Designing a Minibinder for a DUF1902 Domain Protein

How can a small helical protein grip a surface where aromatic rings and hydrophobic side chains lie beside charged and polar groups? Covering the former releases water, while burying the latter without partners costs energy. This is the problem posed by a site on a DUF1902 domain-containing protein from Bacillota. Every structure and binding effect here is a computational prediction, not an experimental measurement.

The target sequence is: MRGVRMDLRLVHDGRQWIASNDSIVAGGTSLEELEENVKKAVAATGRFAVGTKVTVRMRFDYDTFPNAAWYRQYMPYYFDHLLSFEVGS

The starting binder, 92 residues long, is: SEKKEMYALLGEYLKKIKKEFKKILKANPNAELDDKEFFDALFKLKDEFQKDLEKKFPGSKNKKTQKTLISELVLLGLVILKKVVEENKKAQ

A model of the two together, with the target as the first chain:
């Protein structure tokens, strides 16, 4: 079964995680809560049929860090949070 | 619950990370966010957290939660690092 890939920008505003792109925005006080709200936001778009497998890549936003390219080069897979799920089950 | 205990353990390790970052800054007040010593400390504590999770919750059905918490520890560790380095620069 083929899947859909989606990228979200991930930030922490001091209170919660926020994951967003041009299509969706979701928040959560933990990554687990964020995951549930991302699933809901993706389903709410209506863009994907029930049973579609979605892989969301939440990329930590380094814009506030010096040498952001260095961080990405040094630890790329620790800075991506991956979520896989099936729409609507 | 088991999840509540796992989140409590995350909180304990976040405190350890913050302490270690402050210790590094005390020894080297000019350390910057990209100083390797911060990452060495973060990943050492990440490895210890992962082992502690496996030790305290063997055979857990919450394996996905464990992976998510390890990821969250690293990412919150970076958030903490930025905060403590900025606070240190203000104090100078």
């Amino acid at each position: 079964m083929r899947g859909v890939r989606m990228d979200l920008r991930l930030v922490h505003d001091g209170r919660q995680w926020i994951a967003s792109n041009d299509s969706i925005v979701a928040g959560g006080t933990s990554l687990e809560e964020l995951e549930e709200n991302v699933k809901k936001a993706v389903a709410a778009t209506g863009r994907f049929a029930v049973g579609t497998k979605v892989t969301v890549r939440m990329r930590f936003d380094y814009d506030t860090f010096p040498n952001a390219a260095w961080y990405r080069q040094y630890m790329p897979y620790y800075f991506d949070h991956l979520l896989s799920f099936e729409v609507g089950s | 619950s088991e999840k509540k205990e796992m989140y409590a353990l995350l909180g304990e390790y976040l405190k350890k990370i913050k302490k270690e970052f402050k210790k590094i800054l005390k020894a080297n007040p000019n350390a910057e966010l990209d100083d390797k010593e911060f990452f060495d400390a973060l990943f050492k504590l990440k490895d210890e957290f992962q082992k502690d999770l496996e030790k305290k919750f063997p055979g857990s059905k919450n394996k996905k939660t464990q992976k998510t918490l390890i990821s969250e520890l690293v990412l919150l560790g970076l958030v903490i690092l930025k905060k403590v380095v900025e606070e240190n620069k203000k104090a100078q």

Each variant mutates the reference, meaning the best binder so far, and is compared with it.

Problem: Would Y7E+L76E+L81F be a step backward for this binder?

Solution: Yes, predicted binding worsens greatly, and no reliable pose emerges. In the reference, Y7 on the first helix rests against target S30 and hydrogen-bonds to target E32. On the fourth helix, L76 covers target H12 and W17, while L81 only grazes target Y71. The glutamates plausibly put negative charge beside an acid and against aromatic rings, though their separate costs are unknown.

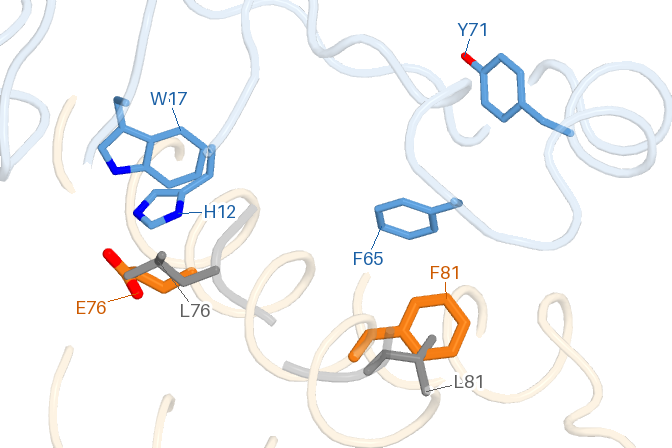
L76E and L81F near target H12, W17, F65 and Y71, with old side chains gray, new ones orange and target residues blue. Only one of the repeated predictions is pictured each time, with dashes for its possible hydrogen bonds; only those that persist from model to model count as bonds in the text.

Problem: How would K64Y+L75N change the interaction with the target?

Solution: It is predicted to weaken it severely, leaving the binder's placement uncertain. On the fourth helix, K64 forms a salt bridge with target E35, and L75 nestles among target W17, F60 and F79. Tyrosine lacks the charge for the first job, and polar asparagine probably suits the aromatic cluster poorly.

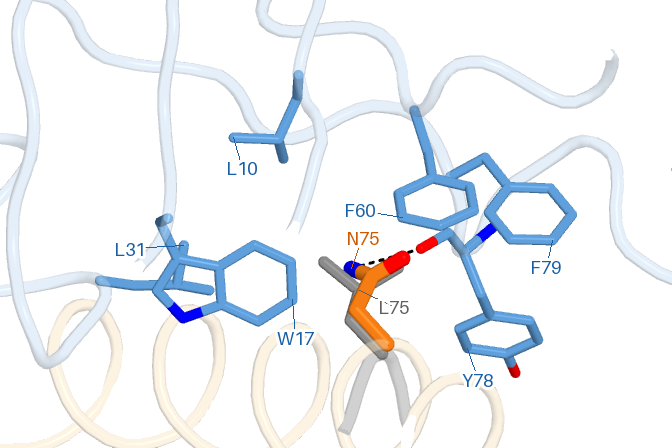
L75N with target L10, W17, L31, F60, Y78 and F79.

Problem: Y7V+K82S and the reference bind about equally. True or false?

Solution: False; the variant is predicted to bind much worse. V7 replaces neither tyrosine's contact with target S30 nor its hydrogen bond to target E32. Late in the fourth helix, K82 lies along target T64 and F65, but serine keeps only F65. Binder L33 also loses its contacts, outweighing, perhaps, small gains elsewhere. Both new side chains may simply be too short.

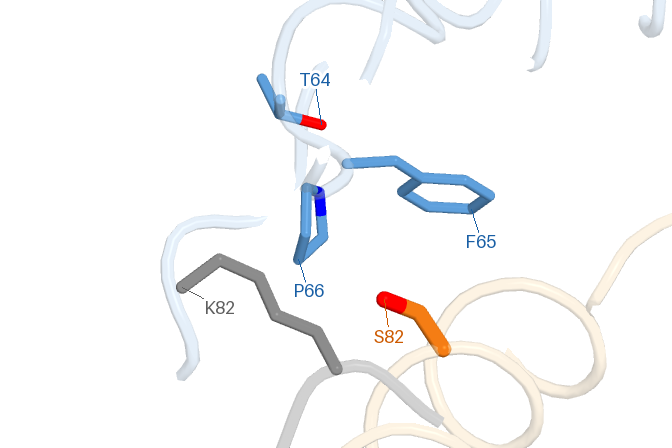
K82S beside target T64, F65 and P66.

Problem: Is the effect of L33A+T68L on affinity enhancing, neutral or detrimental?

Solution: Enhancing, by prediction, so this variant becomes the reference. On the fourth helix, T68 touches target L31, whereas leucine lies against target E32 and E35, possibly covering their hydrocarbon stems. On the second helix, A33 gives up leucine's contacts with target F65, P66 and Y71. Binder S71 also loses a hydrogen bond to target H81, and binder F39 loses some packing. The contacts alone therefore do not explain the gain.

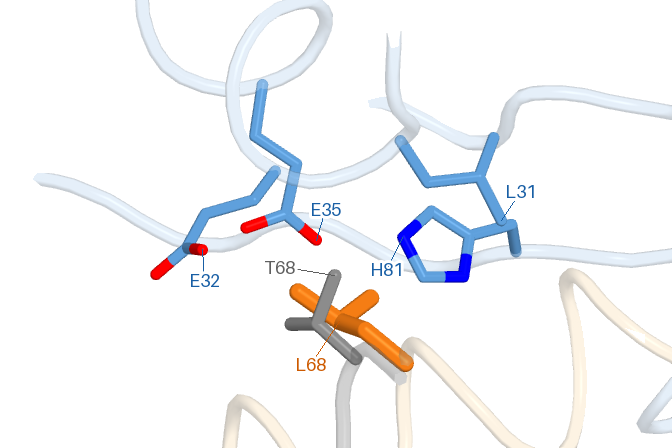
T68L with target L31, E32, E35 and H81.

Problem: Would L76V+K82I set the binder back?

Solution: Yes, predicted binding falls sharply, with no dependable docking. Valine is hydrophobic but shorter than L76, and may not span target H12 and W17. Isoleucine removes the reach and charge of K82 beside target T64 and F65. Both also branch close to the backbone, which tends to suit helices less well.

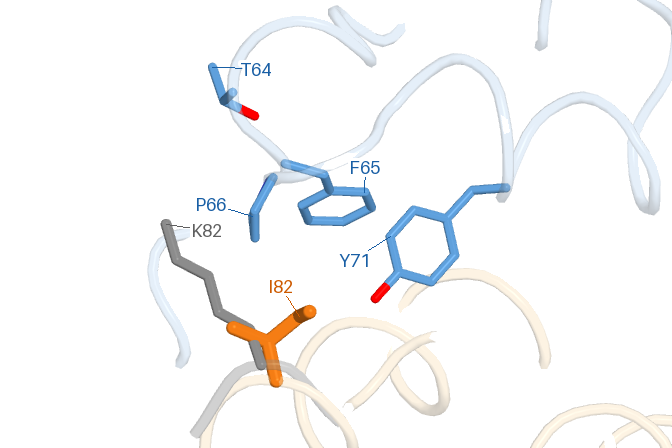
K82I near target T64, F65, P66 and Y71.

Problem: What would T65I+E72I do to the interaction?

Solution: It would weaken it greatly in the model, which cannot settle on a complex. Both positions are polar links on the fourth helix. T65 hydrogen-bonds to target E32. E72 hydrogen-bonds to target W17 and the backbone of target L31, while also lying against target S30. Isoleucine side chains cannot make these bonds and may leave the partners unsatisfied.

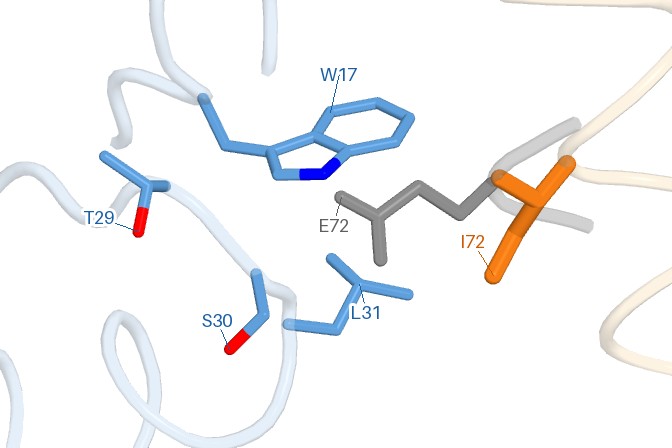
E72I with target W17, T29, S30 and L31.

Problem: L68A+L78E leaves binding about the same. True or false?

Solution: False; predicted binding is far poorer, and the pose becomes uncertain. Alanine removes most of the side chain that meets target E32 and E35. L78, on the fourth helix, sits among target F60, F65 and F79, where a glutamate would probably shed water without finding a compensating charge.

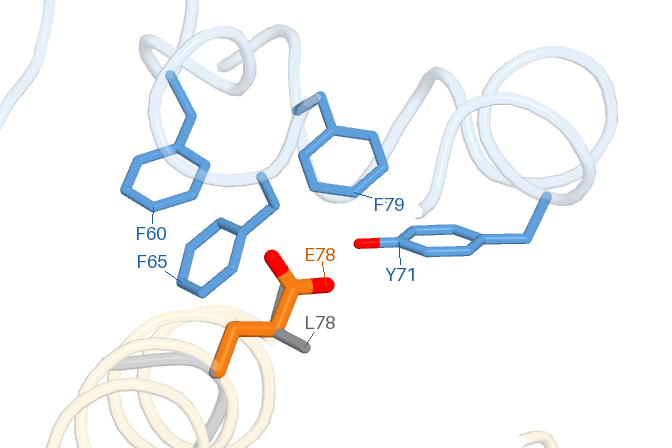
L78E, laid onto the earlier design's pose, with target F60, F65, Y71 and F79.

Problem: Is F43Y+V79Y+K82Q enhancing, neutral or detrimental?

Solution: Strongly detrimental to predicted affinity. On the third helix, F43 contacts target M75 and Y78; tyrosine keeps M75 but trades Y78 for target Y74, hydrogen-bonding to its backbone. On the fourth helix, Y79 meets target G14 instead of valine's partner, target F60. Q82 keeps target F65 and exchanges T64 for P66. The new contacts, including some elsewhere, may be poor substitutes for the lost aromatic packing.

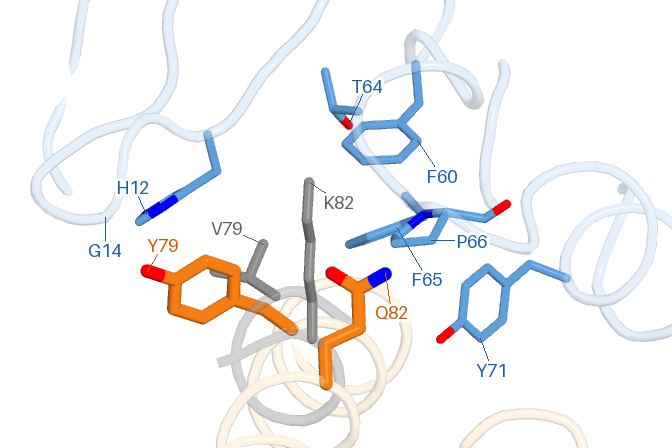
K82Q and V79Y with target H12, G14, F60, T64, F65, P66 and Y71.

Problem: Would Y7V+L76F be a step backward?

Solution: Yes, a large one in the prediction, with no trustworthy pose. Valine again removes the hydroxyl that bonds to target E32. Phenylalanine might crowd target H12 and W17, where leucine fits, but Y7V also appears in an earlier weak variant and could account for the loss itself.

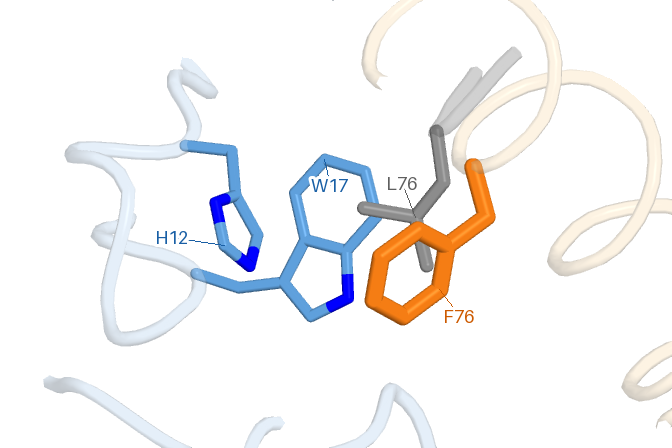
L76F beside target H12 and W17.

Problem: How would K46E+E72D alter the interaction?

Solution: It is predicted to weaken it. On the third helix, E46 hydrogen-bonds to target Y78 just as lysine does. D72 retains the hydrogen bonds to target W17 and the L31 backbone but loses packing against W17, and binder Y7 gains a bond to target S30. The shorter acid may fit less snugly, although the charge reversal at binder position 46 could contribute.

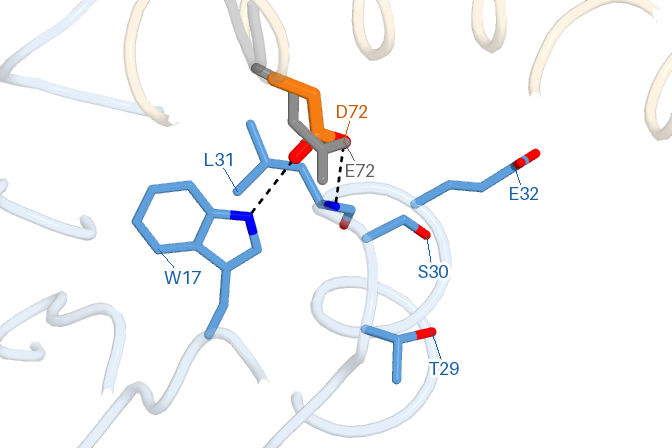
E72D with target W17, T29, S30, L31 and E32.

Problem: K64R+L68S binds about as well as the reference. True or false?

Solution: False; its computed binding is much weaker. K64 pairs with target E35 despite the like charge of target K39 nearby, but arginine makes no lasting contact. S68 abandons target E32 and E35 and only brushes target L31 and H81. Binder T65 loses its bond to E32 too, suggesting that this stretch of helix loosens, even though binder L78 gains contact with target Y71.

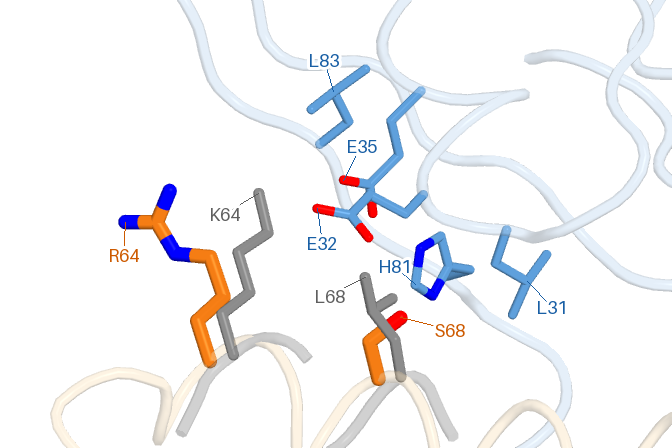
L68S and K64R with target L31, E32, E35, H81 and L83.

Problem: How should K46Q+E72K+K82E be classified: enhancing, neutral or detrimental?

Solution: Highly detrimental in the prediction, which yields no convincing complex. Glutamine could in principle preserve the K46 bond to target Y78. Lysine at binder position 72, however, cannot accept hydrogen bonds from target W17 and the L31 backbone, a likely cost. K82E also reverses the charge beside target T64 and F65.

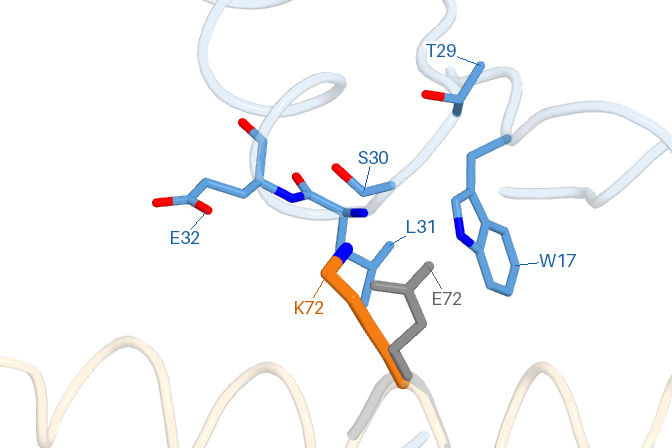
E72K, laid onto the earlier design's pose, with target W17, T29, S30, L31 and E32.

Problem: Would S71T+L78I cost the binder ground?

Solution: No, it is a predicted step forward and becomes the reference. On the fourth helix, S71 only skims target L31, Y77 and Y78, whereas threonine, with its extra methyl, settles against L31 and Y78. I78 preserves leucine's contacts with target F60, F65 and F79 and adds target M75. Closer hydrophobic packing plausibly outweighs the loss of binder K46's bond to target Y78, though neither mutation is tested alone.

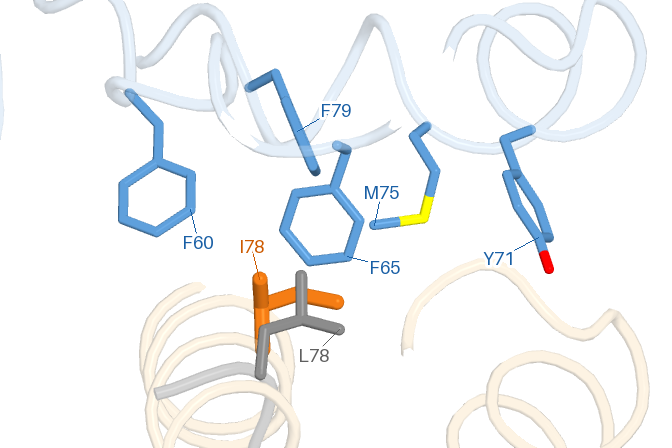
L78I with target F60, F65, Y71, M75 and F79.

Problem: How would A33D+D35W+N62Y change the interaction?

Solution: It is predicted to strengthen it, and all three mutations carry forward. A33, which touches target F65 in the current reference, becomes an aspartate that just grazes target P66. In the adjoining loop, D35 bonds through its backbone to target Y71; tryptophan instead lies against target F65 and P66. Binder position 62, in another loop, makes no sustained contact before or after. The broad indole ring is a plausible, though unproven, source of the gain.

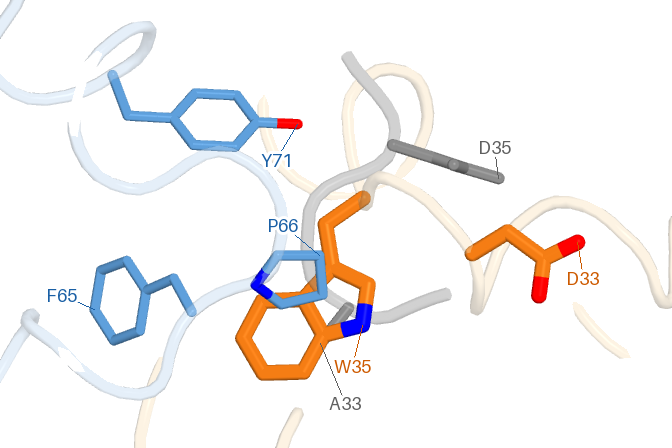
D35W and A33D near target F65, P66 and Y71.

Problem: D33A+F43L+E72N and the reference bind about equally. True or false?

Solution: False; the variant is predicted to bind far worse and has no well-defined pose. D33 has little contact to lose. Leucine removes the F43 ring from target M75 and Y78, and asparagine offers a shorter, uncharged group to target W17 and the L31 backbone. Either could be costly.

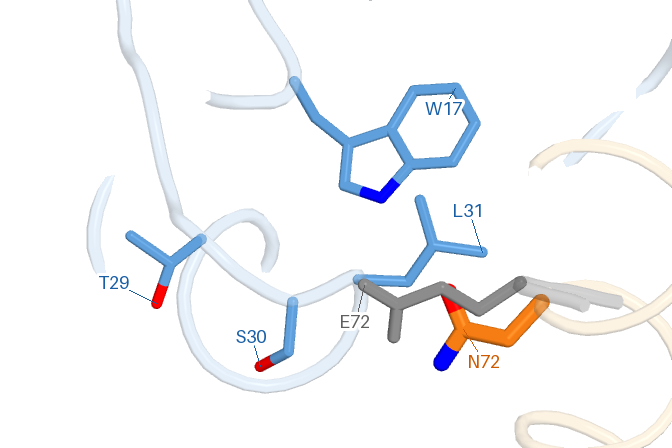
E72N with target W17, T29, S30 and L31.

Problem: Is F39W+F43G+K46E enhancing, neutral or detrimental?

Solution: Detrimental to predicted affinity. All three lie on the third helix. F39 contacts target F65, Y71 and M75, while tryptophan keeps only F65 and adds target W70. G43 loses target M75 and Y78 and may destabilize the helix. Binder W35 and K36 lose contact with target F65 and W70, respectively. E46 hydrogen-bonds and presses against target Y78, which lysine now hardly reaches, but apparently cannot compensate.

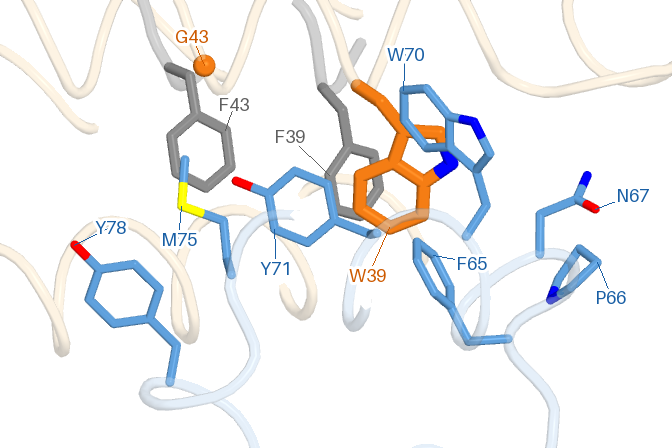
F39W and F43G with target F65, P66, N67, W70, Y71, M75 and Y78.

Problem: Would E72Q+K82N be a step backward?

Solution: Yes, predicted binding worsens greatly. Q72 keeps glutamate's contacts, although a neutral amide may accept hydrogen bonds less strongly. In this reference, K82 hydrogen-bonds to target T64 and the backbone of target D61; N82 bonds to target Y71 instead, still touching target F65. Binder W35 and F39 lose target F65, and binder I78 loses target F60, while new contacts form elsewhere. Lost charge and rearranged packing are both possible causes.

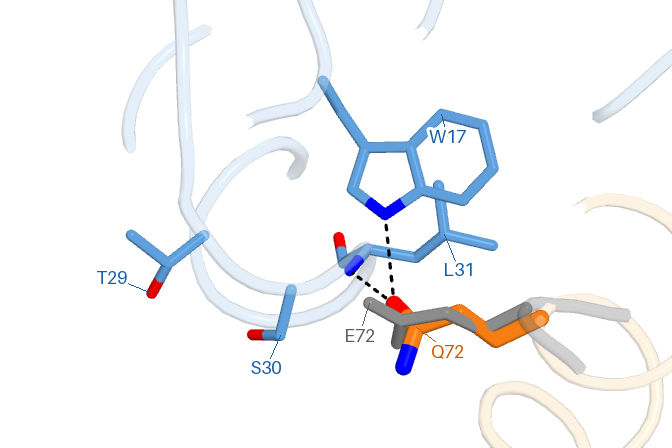
E72Q with target W17, T29, S30 and L31.

The best design carries L33D+D35W+N62Y+T68L+S71T+L78I. It is predicted to bind far better than the starting binder, with a confidently modelled interface.

Its sequence is: SEKKEMYALLGEYLKKIKKEFKKILKANPNAEDDWKEFFDALFKLKDEFQKDLEKKFPGSKYKKTQKLLITELVLLGIVILKKVVEENKKAQ

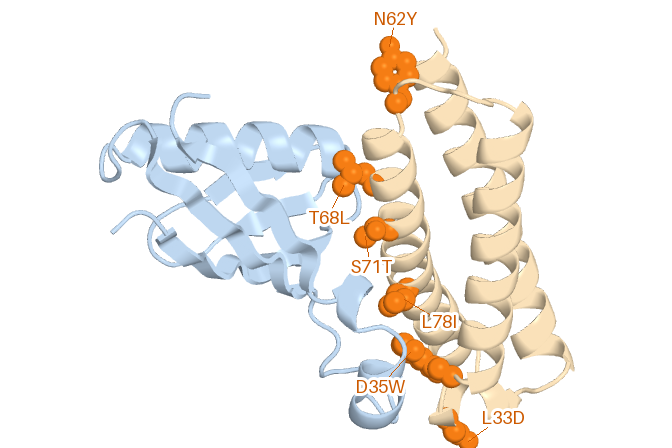
The whole final complex, with the target pale blue, the binder pale orange and side chains that differ from the start as orange spheres.

What does this target want? Since mutations always come in groups, the preferences at individual positions are inferences. The predictions favor a hydrophobic face on the binder's fourth helix: L75, L76, I78 and V79 against target H12, W17, F60, F65 and F79, with T71 and V74 meeting target Y78. They also favor aromatic side chains at binder positions 35, 39 and 43, covering target F65, P66, Y71, M75 and Y78.

Around this core, the favored designs keep specific polar partners. Binder E72 bonds to target W17 and the L31 backbone, and binder K82 reaches target D61 and T64; every variant replacing either has weaker predicted binding. Binder K3, Y7 and T65 engage target E32, binder K64 pairs with target E35, and binder L68 lies against both acids.

The predictions argue against polar or charged groups at binder positions 75, 76 and 78, smaller side chains at 7, 43 and 68, and bulkier rings at 39 and 79. Even similar residues, such as arginine for binder K64 or aspartate for binder E72, appear in weaker variants, so reach and shape seem to matter alongside chemical class.